The site on this alphaproteobacterial endonuclease posed a mixed chemical problem. Its helices and strands set aromatic and aliphatic side chains beside arginines and glutamates, so a binder had to cover greasy surface without leaving charges or backbone groups buried and unpaired.

Target sequence: MHADFQPCTYIMASARNGTLYTGVTSHLIQRVCQHRDGMFGGFTRRYGVKRLVWFELAGTMHGAITREKRIKNWQRKWKIELIEAANPDWRDLAEELGLPQLET

Starting nanobody (VHH) sequence: EVKLVESGGGLVQPGGSLRLSCAASGFTVSKALVGWYRQTPGKQRDLVADILSDAPSYYGDSVKGRFTISRDNTKNTVYLQMNSLKPEDTAVYYCARNSGTLENGFGYWGQGTQVTVSS

A model of the two together, with the target as the first chain:
Amino acid sequence: MHADFQPCTYIMASARNGTLYTGVTSHLIQRVCQHRDGMFGGFTRRYGVKRLVWFELAGTMHGAITREKRIKNWQRKWKIELIEAANPDWRDLAEELGLPQLET
Amino acid sequence: EVKLVESGGGLVQPGGSLRLSCAASGFTVSKALVGWYRQTPGKQRDLVADILSDAPSYYGDSVKGRFTISRDNTKNTVYLQMNSLKPEDTAVYYCARNSGTLENGFGYWGQGTQVTVSS
């Protein structure tokens, strides 16, 4: 997969079982860096939503956007089930993408 | 080892029905997002339907109302009931757990089962 363009749906969290944000991007690493730096302001900056807890690569931006809209309309329990199926410890997956650990 | 095995494909006339099965091992289908995808030669795989827990299932616009995804947790199996089949539904159908982990990129996929709708 080429890192410069990869349609992707993702979920950020403030902490284990914390505040959640669902988004879509074609450049996941860059987007996570932007969230960590507070570049988007508002909700994610206010609640410290900086940990990448789930993502899914898609074949097209349309597929990723469709998934994102669906997840945004889910009840919280379904978002948690989705996260915990692959990431039961709510690890910051950005570290596996090569980003440094978030400061406590 | 995560493994997905599709079955139930075949040749069927337009207007007919088929039920696809996806037997899973190495994970619990009731705790994962499991989907059916289809692919025609030269095209990308298209999401047909998926299921997670008791959340509303997703269906692509071209199959909504005709296809039903379901799950039997005791058999760890996901099904796709396909009714009112059209020649446009002809494709290789894949079952997948398409959730992001760095280890597999696009998730875990079966080998596929051919569905052919022709008179």

Structures and outcomes were computed rather than measured, with each change judged from the predicted interface. Numbering runs sequentially along each chain, not by an antibody scheme. Every candidate was made from the parent, the best design up to that point, and every change was in the binder.

Candidate 1 was Pro56Trp/Tyr58Glu, in CDR2. Pro56 had rested on target Trp78 and hydrogen-bonded through its backbone to target Arg70, while Tyr58 lay against target Thr66 and Arg70. It ranked far below the parent. No reliable pose emerged, and losing either proline's rigidity or tyrosine's packing could have been responsible.

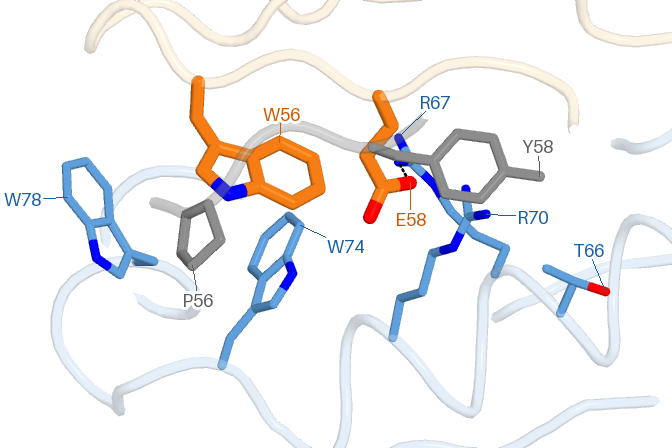
Pro56Trp/Tyr58Glu, with old side chains in gray, new ones in orange, and target residues including Thr66, Arg70 and Trp78 in blue. Throughout, dashed lines are the polar contacts of just the one model drawn; some don't hold up in repeat predictions, and the text doesn't count them.

Candidate 2, Asp54Ser/Pro56Ser, replaced the same proline along with Asp54, which had formed a salt bridge to target Lys77 and both packed against and hydrogen-bonded to target Trp78. Predicted binding was much worse. The binder could not be placed with confidence, perhaps because the serines left CDR2 too flexible.

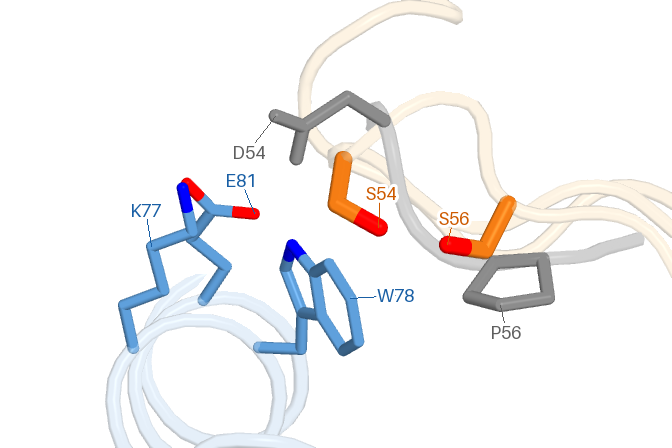
Asp54Ser/Pro56Ser laid onto the parent's pose, with target Lys77, Trp78 and Glu81.

Candidate 3, Asp54Tyr/Gly100Ile, changed that aspartate and a CDR3 glycine that had grazed target Phe55. The ranking held about level, and the parent stayed. Tyr54 only brushed target Trp78 and Glu81, whereas Ile100 packed against target Trp54, Ala86, Asn87 and Leu93. Either the aspartate's bonds mattered little or the new packing offset their loss.

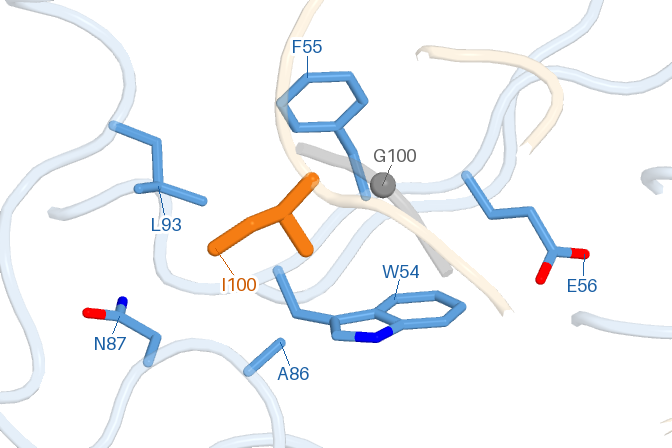
Gly100Ile with target Trp54, Ala86, Asn87 and Leu93.

In candidate 4, Asp54Ser/Asn98Asp, the aspartate's contacts were again altered, along with an asparagine at the edge of target Glu56. It ranked much lower and gave no dependable pose. A carboxylate at position 98 may have been repelled by that glutamate.

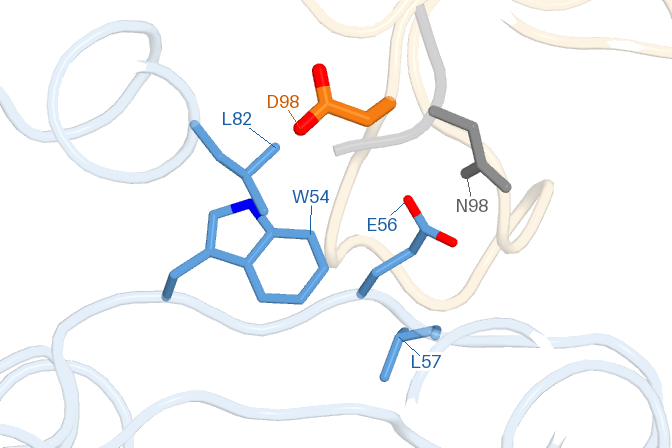
Asn98Asp laid onto the parent's pose, with target Trp54, Glu56 and Leu57.

Candidate 5 carried Ser57Gln/Ser99Ile. Ser57 had lightly touched target Arg70, and Ser99 had skimmed target Trp54, Phe55, Glu56 and Ala86. Predicted binding was essentially unchanged, and neither change was kept. Both new side chains remained peripheral, which probably explained the indifference, although binder Leu33 lost its contact with target Arg67.

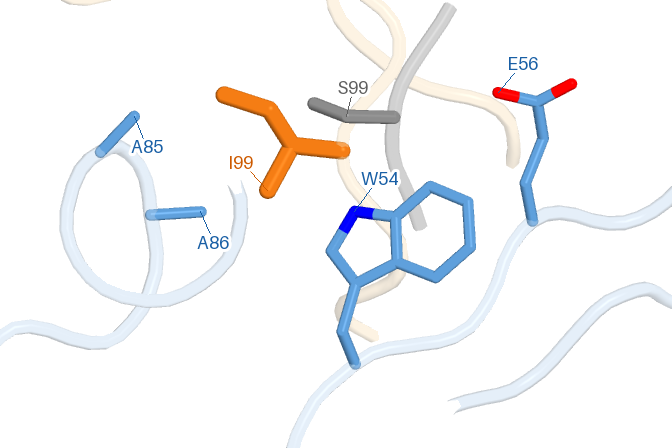
Ser99Ile with target Trp54, Glu56, Ala85 and Ala86.

Candidate 6 was Ser53Gly/Gly100Asn. Ser53 had hydrogen-bonded to target Glu81, and Gly100 had scarcely reached target Phe55. This one ranked higher and became the parent. Asn100 packed against target Trp54 and Leu93 and hydrogen-bonded to the backbone of target Phe55. Gly53 gave up the serine's bond, and binder Asp54 lost its salt bridge and hydrogen bond, so the gain plausibly came from an amide pairing with the target's strand.

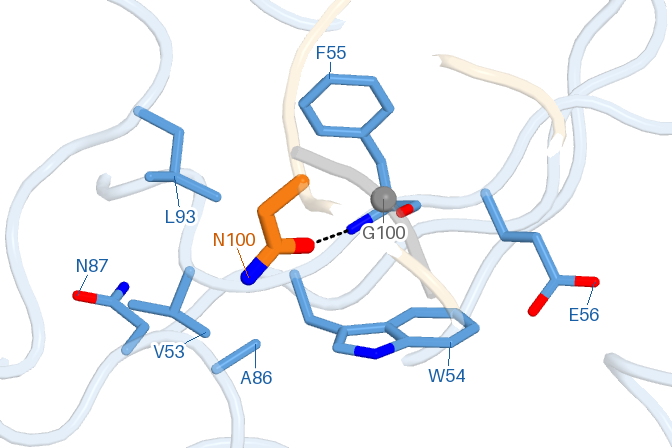
Gly100Asn with target Trp54, Phe55 and Leu93.

Candidate 7 introduced Asn98Tyr/Leu102Asp. In the new parent, Asn98 packed against target Trp54 and Glu56 and hydrogen-bonded to that tryptophan and the target's Phe55 backbone; Leu102 lay on target Phe55 and Leu97. It was predicted to bind far worse, with no trustworthy pose. Tyrosine may have been too bulky for the amide's place, and aspartate was a poor chemical match for the hydrophobic patch.

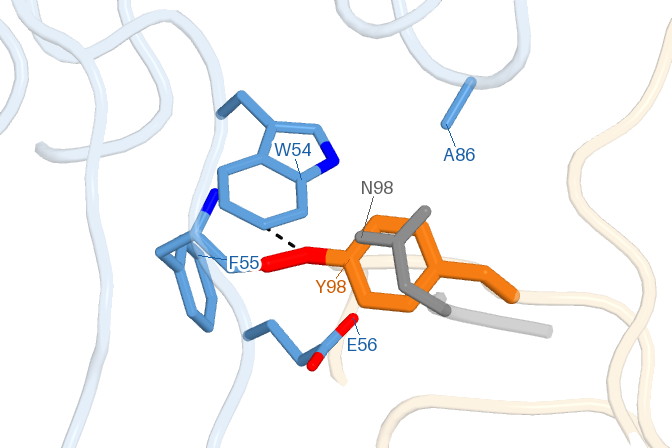
Asn98Tyr with target Trp54, Phe55, Glu56 and Ala86.

With Asp50Tyr/Ala55Phe, candidate 8 replaced an aspartate salt-bridged to target Arg67 and Arg70 and an alanine tucked against target Trp74 and Trp78. It ranked far lower, and its placement was uncertain. Leaving the arginines without their acidic partner or crowding the tryptophans could each have caused this.

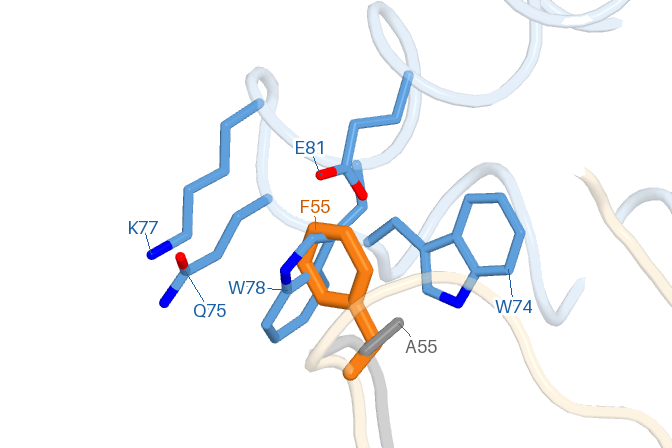
Ala55Phe laid onto the parent's pose, with target Trp74, Lys77 and Trp78.

Candidate 9, Leu33Tyr/Asn98Ile, changed the CDR1 leucine that touched target Arg67 and Leu82, together with the asparagine bonded to target Trp54 and Phe55. Predicted binding fell steeply, and no convincing pose was found. Isoleucine could not supply the amide's hydrogen bonds, and tyrosine may have overfilled the leucine's space.

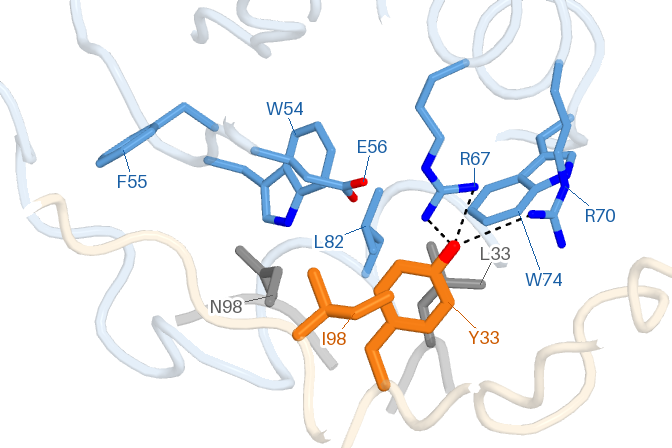
Leu33Tyr/Asn98Ile with target Trp54, Phe55, Arg67 and Leu82.

Candidate 10, Asn98Gln/Thr101Ser, altered the same asparagine and a threonine that just met target Phe55. It was predicted to bind better and took over as parent. Gln98 preserved the asparagine's contacts, and binder Asn100 gained packing on target Phe55, though binder Gly105 lost a backbone hydrogen bond with target Leu57. The longer amide or the smaller serine may have let CDR3 settle more comfortably.

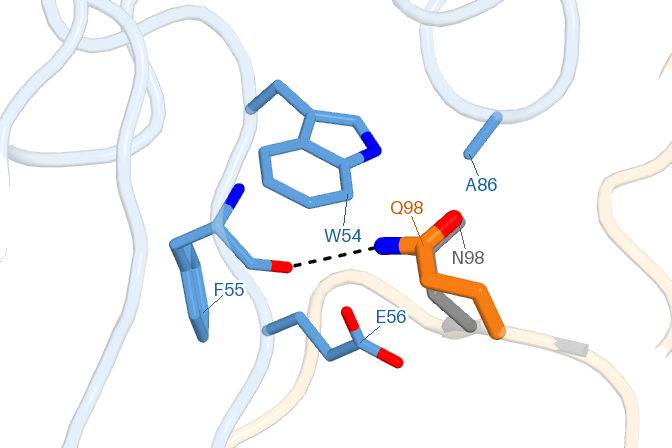
Asn98Gln with target Trp54, Phe55, Glu56 and Ala86.

Candidate 11 was Asp54Asn/Pro56Tyr. By then Asp54 only grazed target Trp78 and Glu81, while Pro56 still engaged target Arg70 and Trp78. The pair ranked much lower and yielded no reliable complex. Since the aspartate had little contact to lose, the proline change seemed the likelier cause.

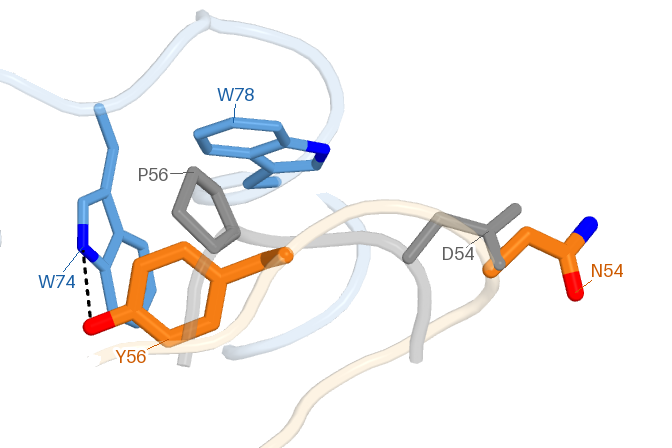
Asp54Asn/Pro56Tyr with target Trp74 and Trp78.

Candidate 12 combined Leu33Trp/Leu52Ser. Leu33 had rested on target Leu82, and Leu52 on target Trp74, Glu81 and Leu82. Its predicted binding was far worse. Trp33 reached target Trp54, Arg67, Arg70, Ile71 and Trp74, but Ser52 made little contact and the pose moved. Binder Asp50 lost its salt bridge to target Arg67, and binder Gln98 lost its hold on target Trp54, suggesting that the new packing displaced more useful interactions.

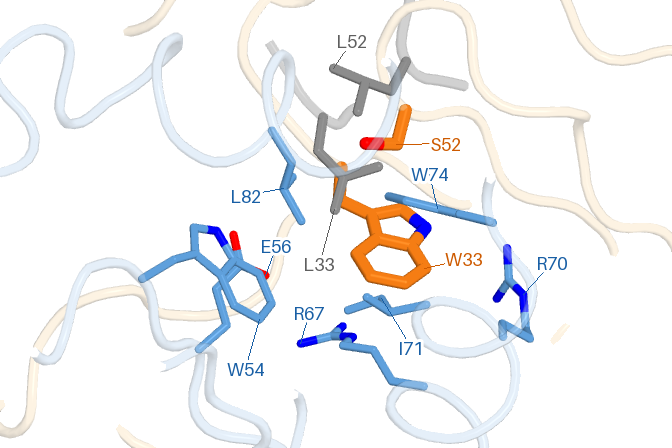
Leu33Trp/Leu52Ser with target Trp54, Arg67, Trp74 and Leu82.

Candidate 13, Leu33Asp/Leu102Tyr, replaced the leucine on target Leu82 and the one spanning target Phe55, Leu57 and Leu97. It fell far below the parent in rank. Tyr102 kept the same partners. Asp33 still touched target Leu82 and gained a salt bridge to target Arg67, but sat close to target Glu56, where repulsion and the cost of burying a charge may have outweighed that gain.

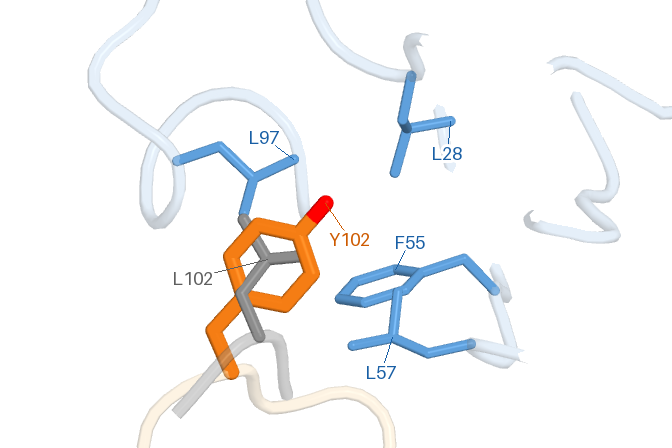
Leu102Tyr with target Leu28, Phe55, Leu57 and Leu97.

In candidate 14, Gly53Tyr/Gly105Tyr, aromatic rings replaced glycines that had skimmed target Glu81 and Leu57, respectively. It was predicted to bind much worse. Tyr53 packed against target Glu81 and Tyr105 against target Phe55, while binder Leu52 and Leu102 lost those same partners. The rings apparently competed for surface that was already covered.

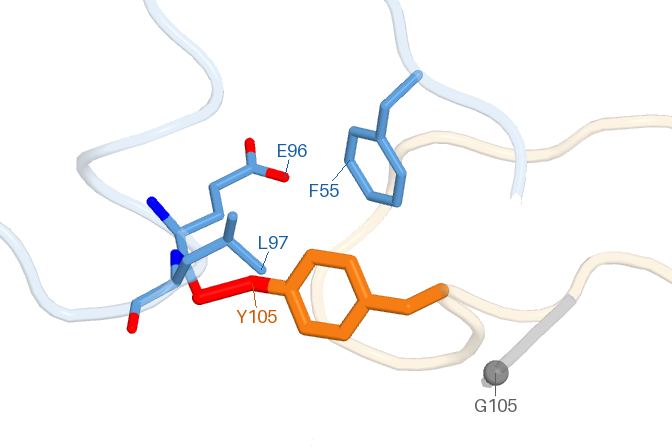
Gly105Tyr, with the parent laid onto the new pose, beside target Phe55, Glu96 and Leu97.

Candidate 15 was Leu33Ile/Tyr58Lys, at the leucine touching target Leu82 and the tyrosine lying on target Thr66 and Arg70. The ranking dropped sharply. Ile33 contacted target Arg67 and Leu82, Lys58 kept only target Arg70, and the binder shifted, separating its Gln98 from target Trp54. Isoleucine's branching or a positive charge beside the arginine could have driven the movement.

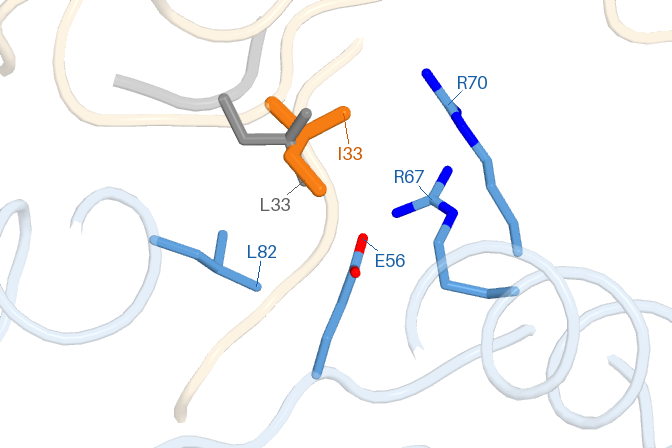
Leu33Ile with target Glu56, Arg67, Arg70 and Leu82.

Candidate 16, Asp54Ser/Gln98Asn, changed the aspartate lying loosely by target Trp78 and Glu81 and the glutamine bonded to target Trp54 and Phe55. It ranked lower. Ser54 gained hydrogen bonds to target Trp78 and Glu81, but Asn98 hardly reached the strand, and binder Asn100 stopped packing against target Phe55. The CDR3 losses probably dominated, although asparagine had made the glutamine's bonds in an earlier parent, so length alone did not explain them.

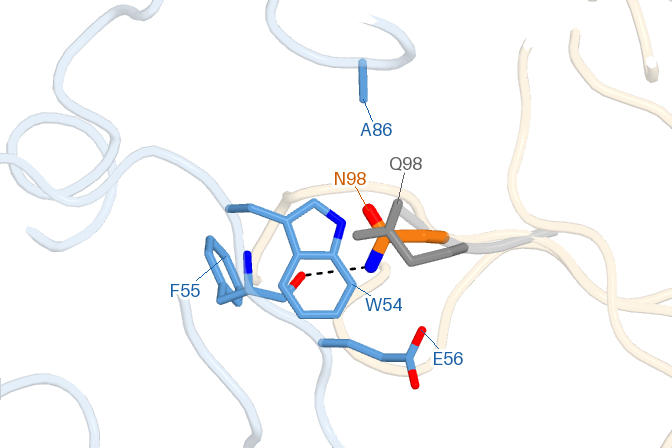
Gln98Asn with target Trp54, Phe55, Glu56 and Ala86.

Candidate 17 carried Tyr58Asn/Gly105Ile, replacing the ring on target Thr66 and Arg70 and the glycine near target Leu57. Predicted binding was worse. Asn58 touched only target Arg70, to which binder Pro56 lost its backbone bond. Ile105 packed against target Phe55 and Leu57, while binder Leu102 came off that phenylalanine. Thinner packing in CDR2 and competition within CDR3 may both have contributed.

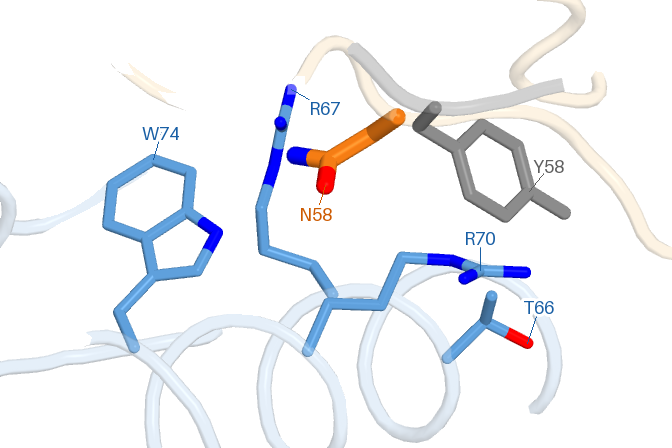
Tyr58Asn with target Thr66, Arg67, Arg70 and Trp74.

Candidate 18 was Asp54Thr/Phe106Gly. Asp54 had made only glancing contact with target Trp78 and Glu81, whereas Phe106 lay on target Leu57, Ala58 and Gly59. It ranked higher and was adopted as the parent. Thr54 hydrogen-bonded to target Trp78 and Glu81 through both side chain and backbone, and also packed against the glutamate. Gly106 merely brushed target Leu57. A small hydroxyl residue likely suited the glutamate better than an acid had, though removing the phenyl ring may also have helped.

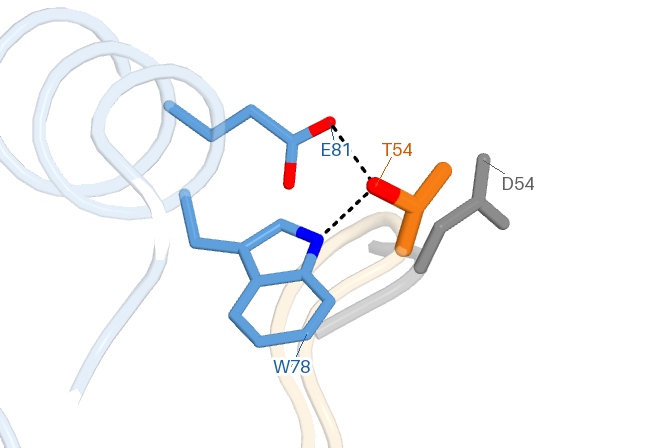
Asp54Thr with target Trp78 and Glu81.

Candidate 19, Leu33Met/Pro56Gln, exchanged the leucine on target Leu82 and the proline on target Arg70 and Trp78. It was predicted to bind far worse. Met33 touched target Arg67 and Leu82; Gln56 kept the backbone bond to target Arg70 but no longer covered target Trp78. Binder Thr54 also lost its backbone bond to that tryptophan and its packing on target Glu81, consistent with proline having shaped the loop.

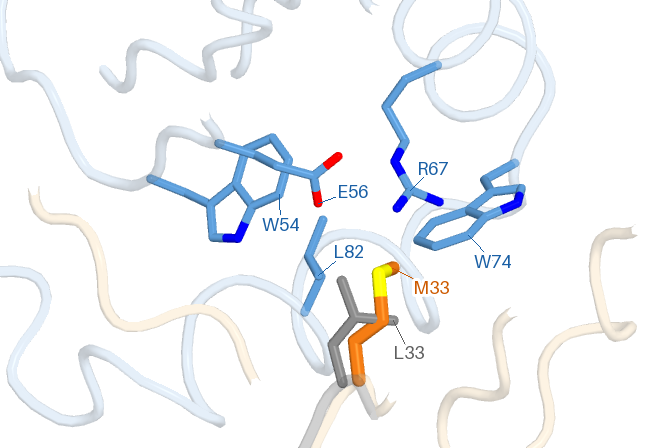
Leu33Met with target Trp54, Arg67, Trp74 and Leu82.

Candidate 18 was the best overall. It carried Ser53Gly/Asp54Thr/Asn98Gln/Gly100Asn/Thr101Ser/Phe106Gly, ranked far above the starting design, and had a confidently predicted interface.

Final sequence: EVKLVESGGGLVQPGGSLRLSCAASGFTVSKALVGWYRQTPGKQRDLVADILGTAPSYYGDSVKGRFTISRDNTKNTVYLQMNSLKPEDTAVYYCARQSNSLENGGGYWGQGTQVTVSS

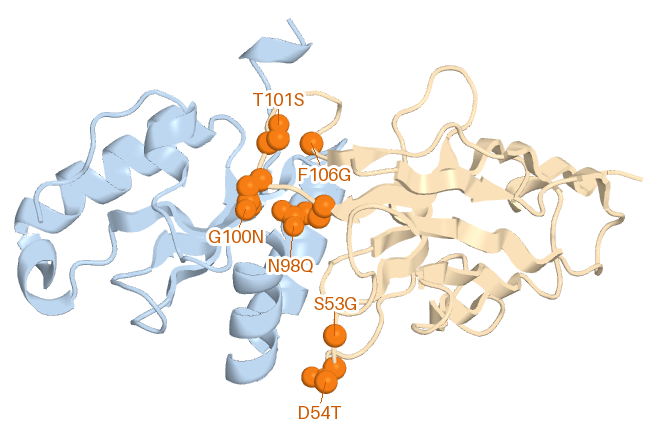
The final complex, with the target in pale blue, the binder in pale orange, and side chains that differ from the start as orange spheres.

Because changes always came in pairs, preferences at single positions remained inferences. On the target's helical side, the predictions favored a binder with acidic Asp50 against target Arg67 and Arg70, Leu33 and Leu52 on target Leu82, compact Ala55 and rigid Pro56 on target Trp78, and aromatic Tyr58 over target Thr66 and Arg70. At binder position 54 they favored threonine, whose hydroxyl and backbone engaged target Trp78 and Glu81. Along the target's strand, they favored neutral amides, binder Gln98 and Asn100, bonded to the backbone of target Phe55, with aliphatic Leu102 covering target Phe55, Leu57 and Leu97.

The predictions disfavored acids near target Glu56, bulk at binder position 105, and loss of the amide at binder position 98. Every candidate that replaced binder Leu33, Pro56, Tyr58 or Leu102 ranked lower, and larger side chains that added contacts at the expense of established ones were predicted to bind worse.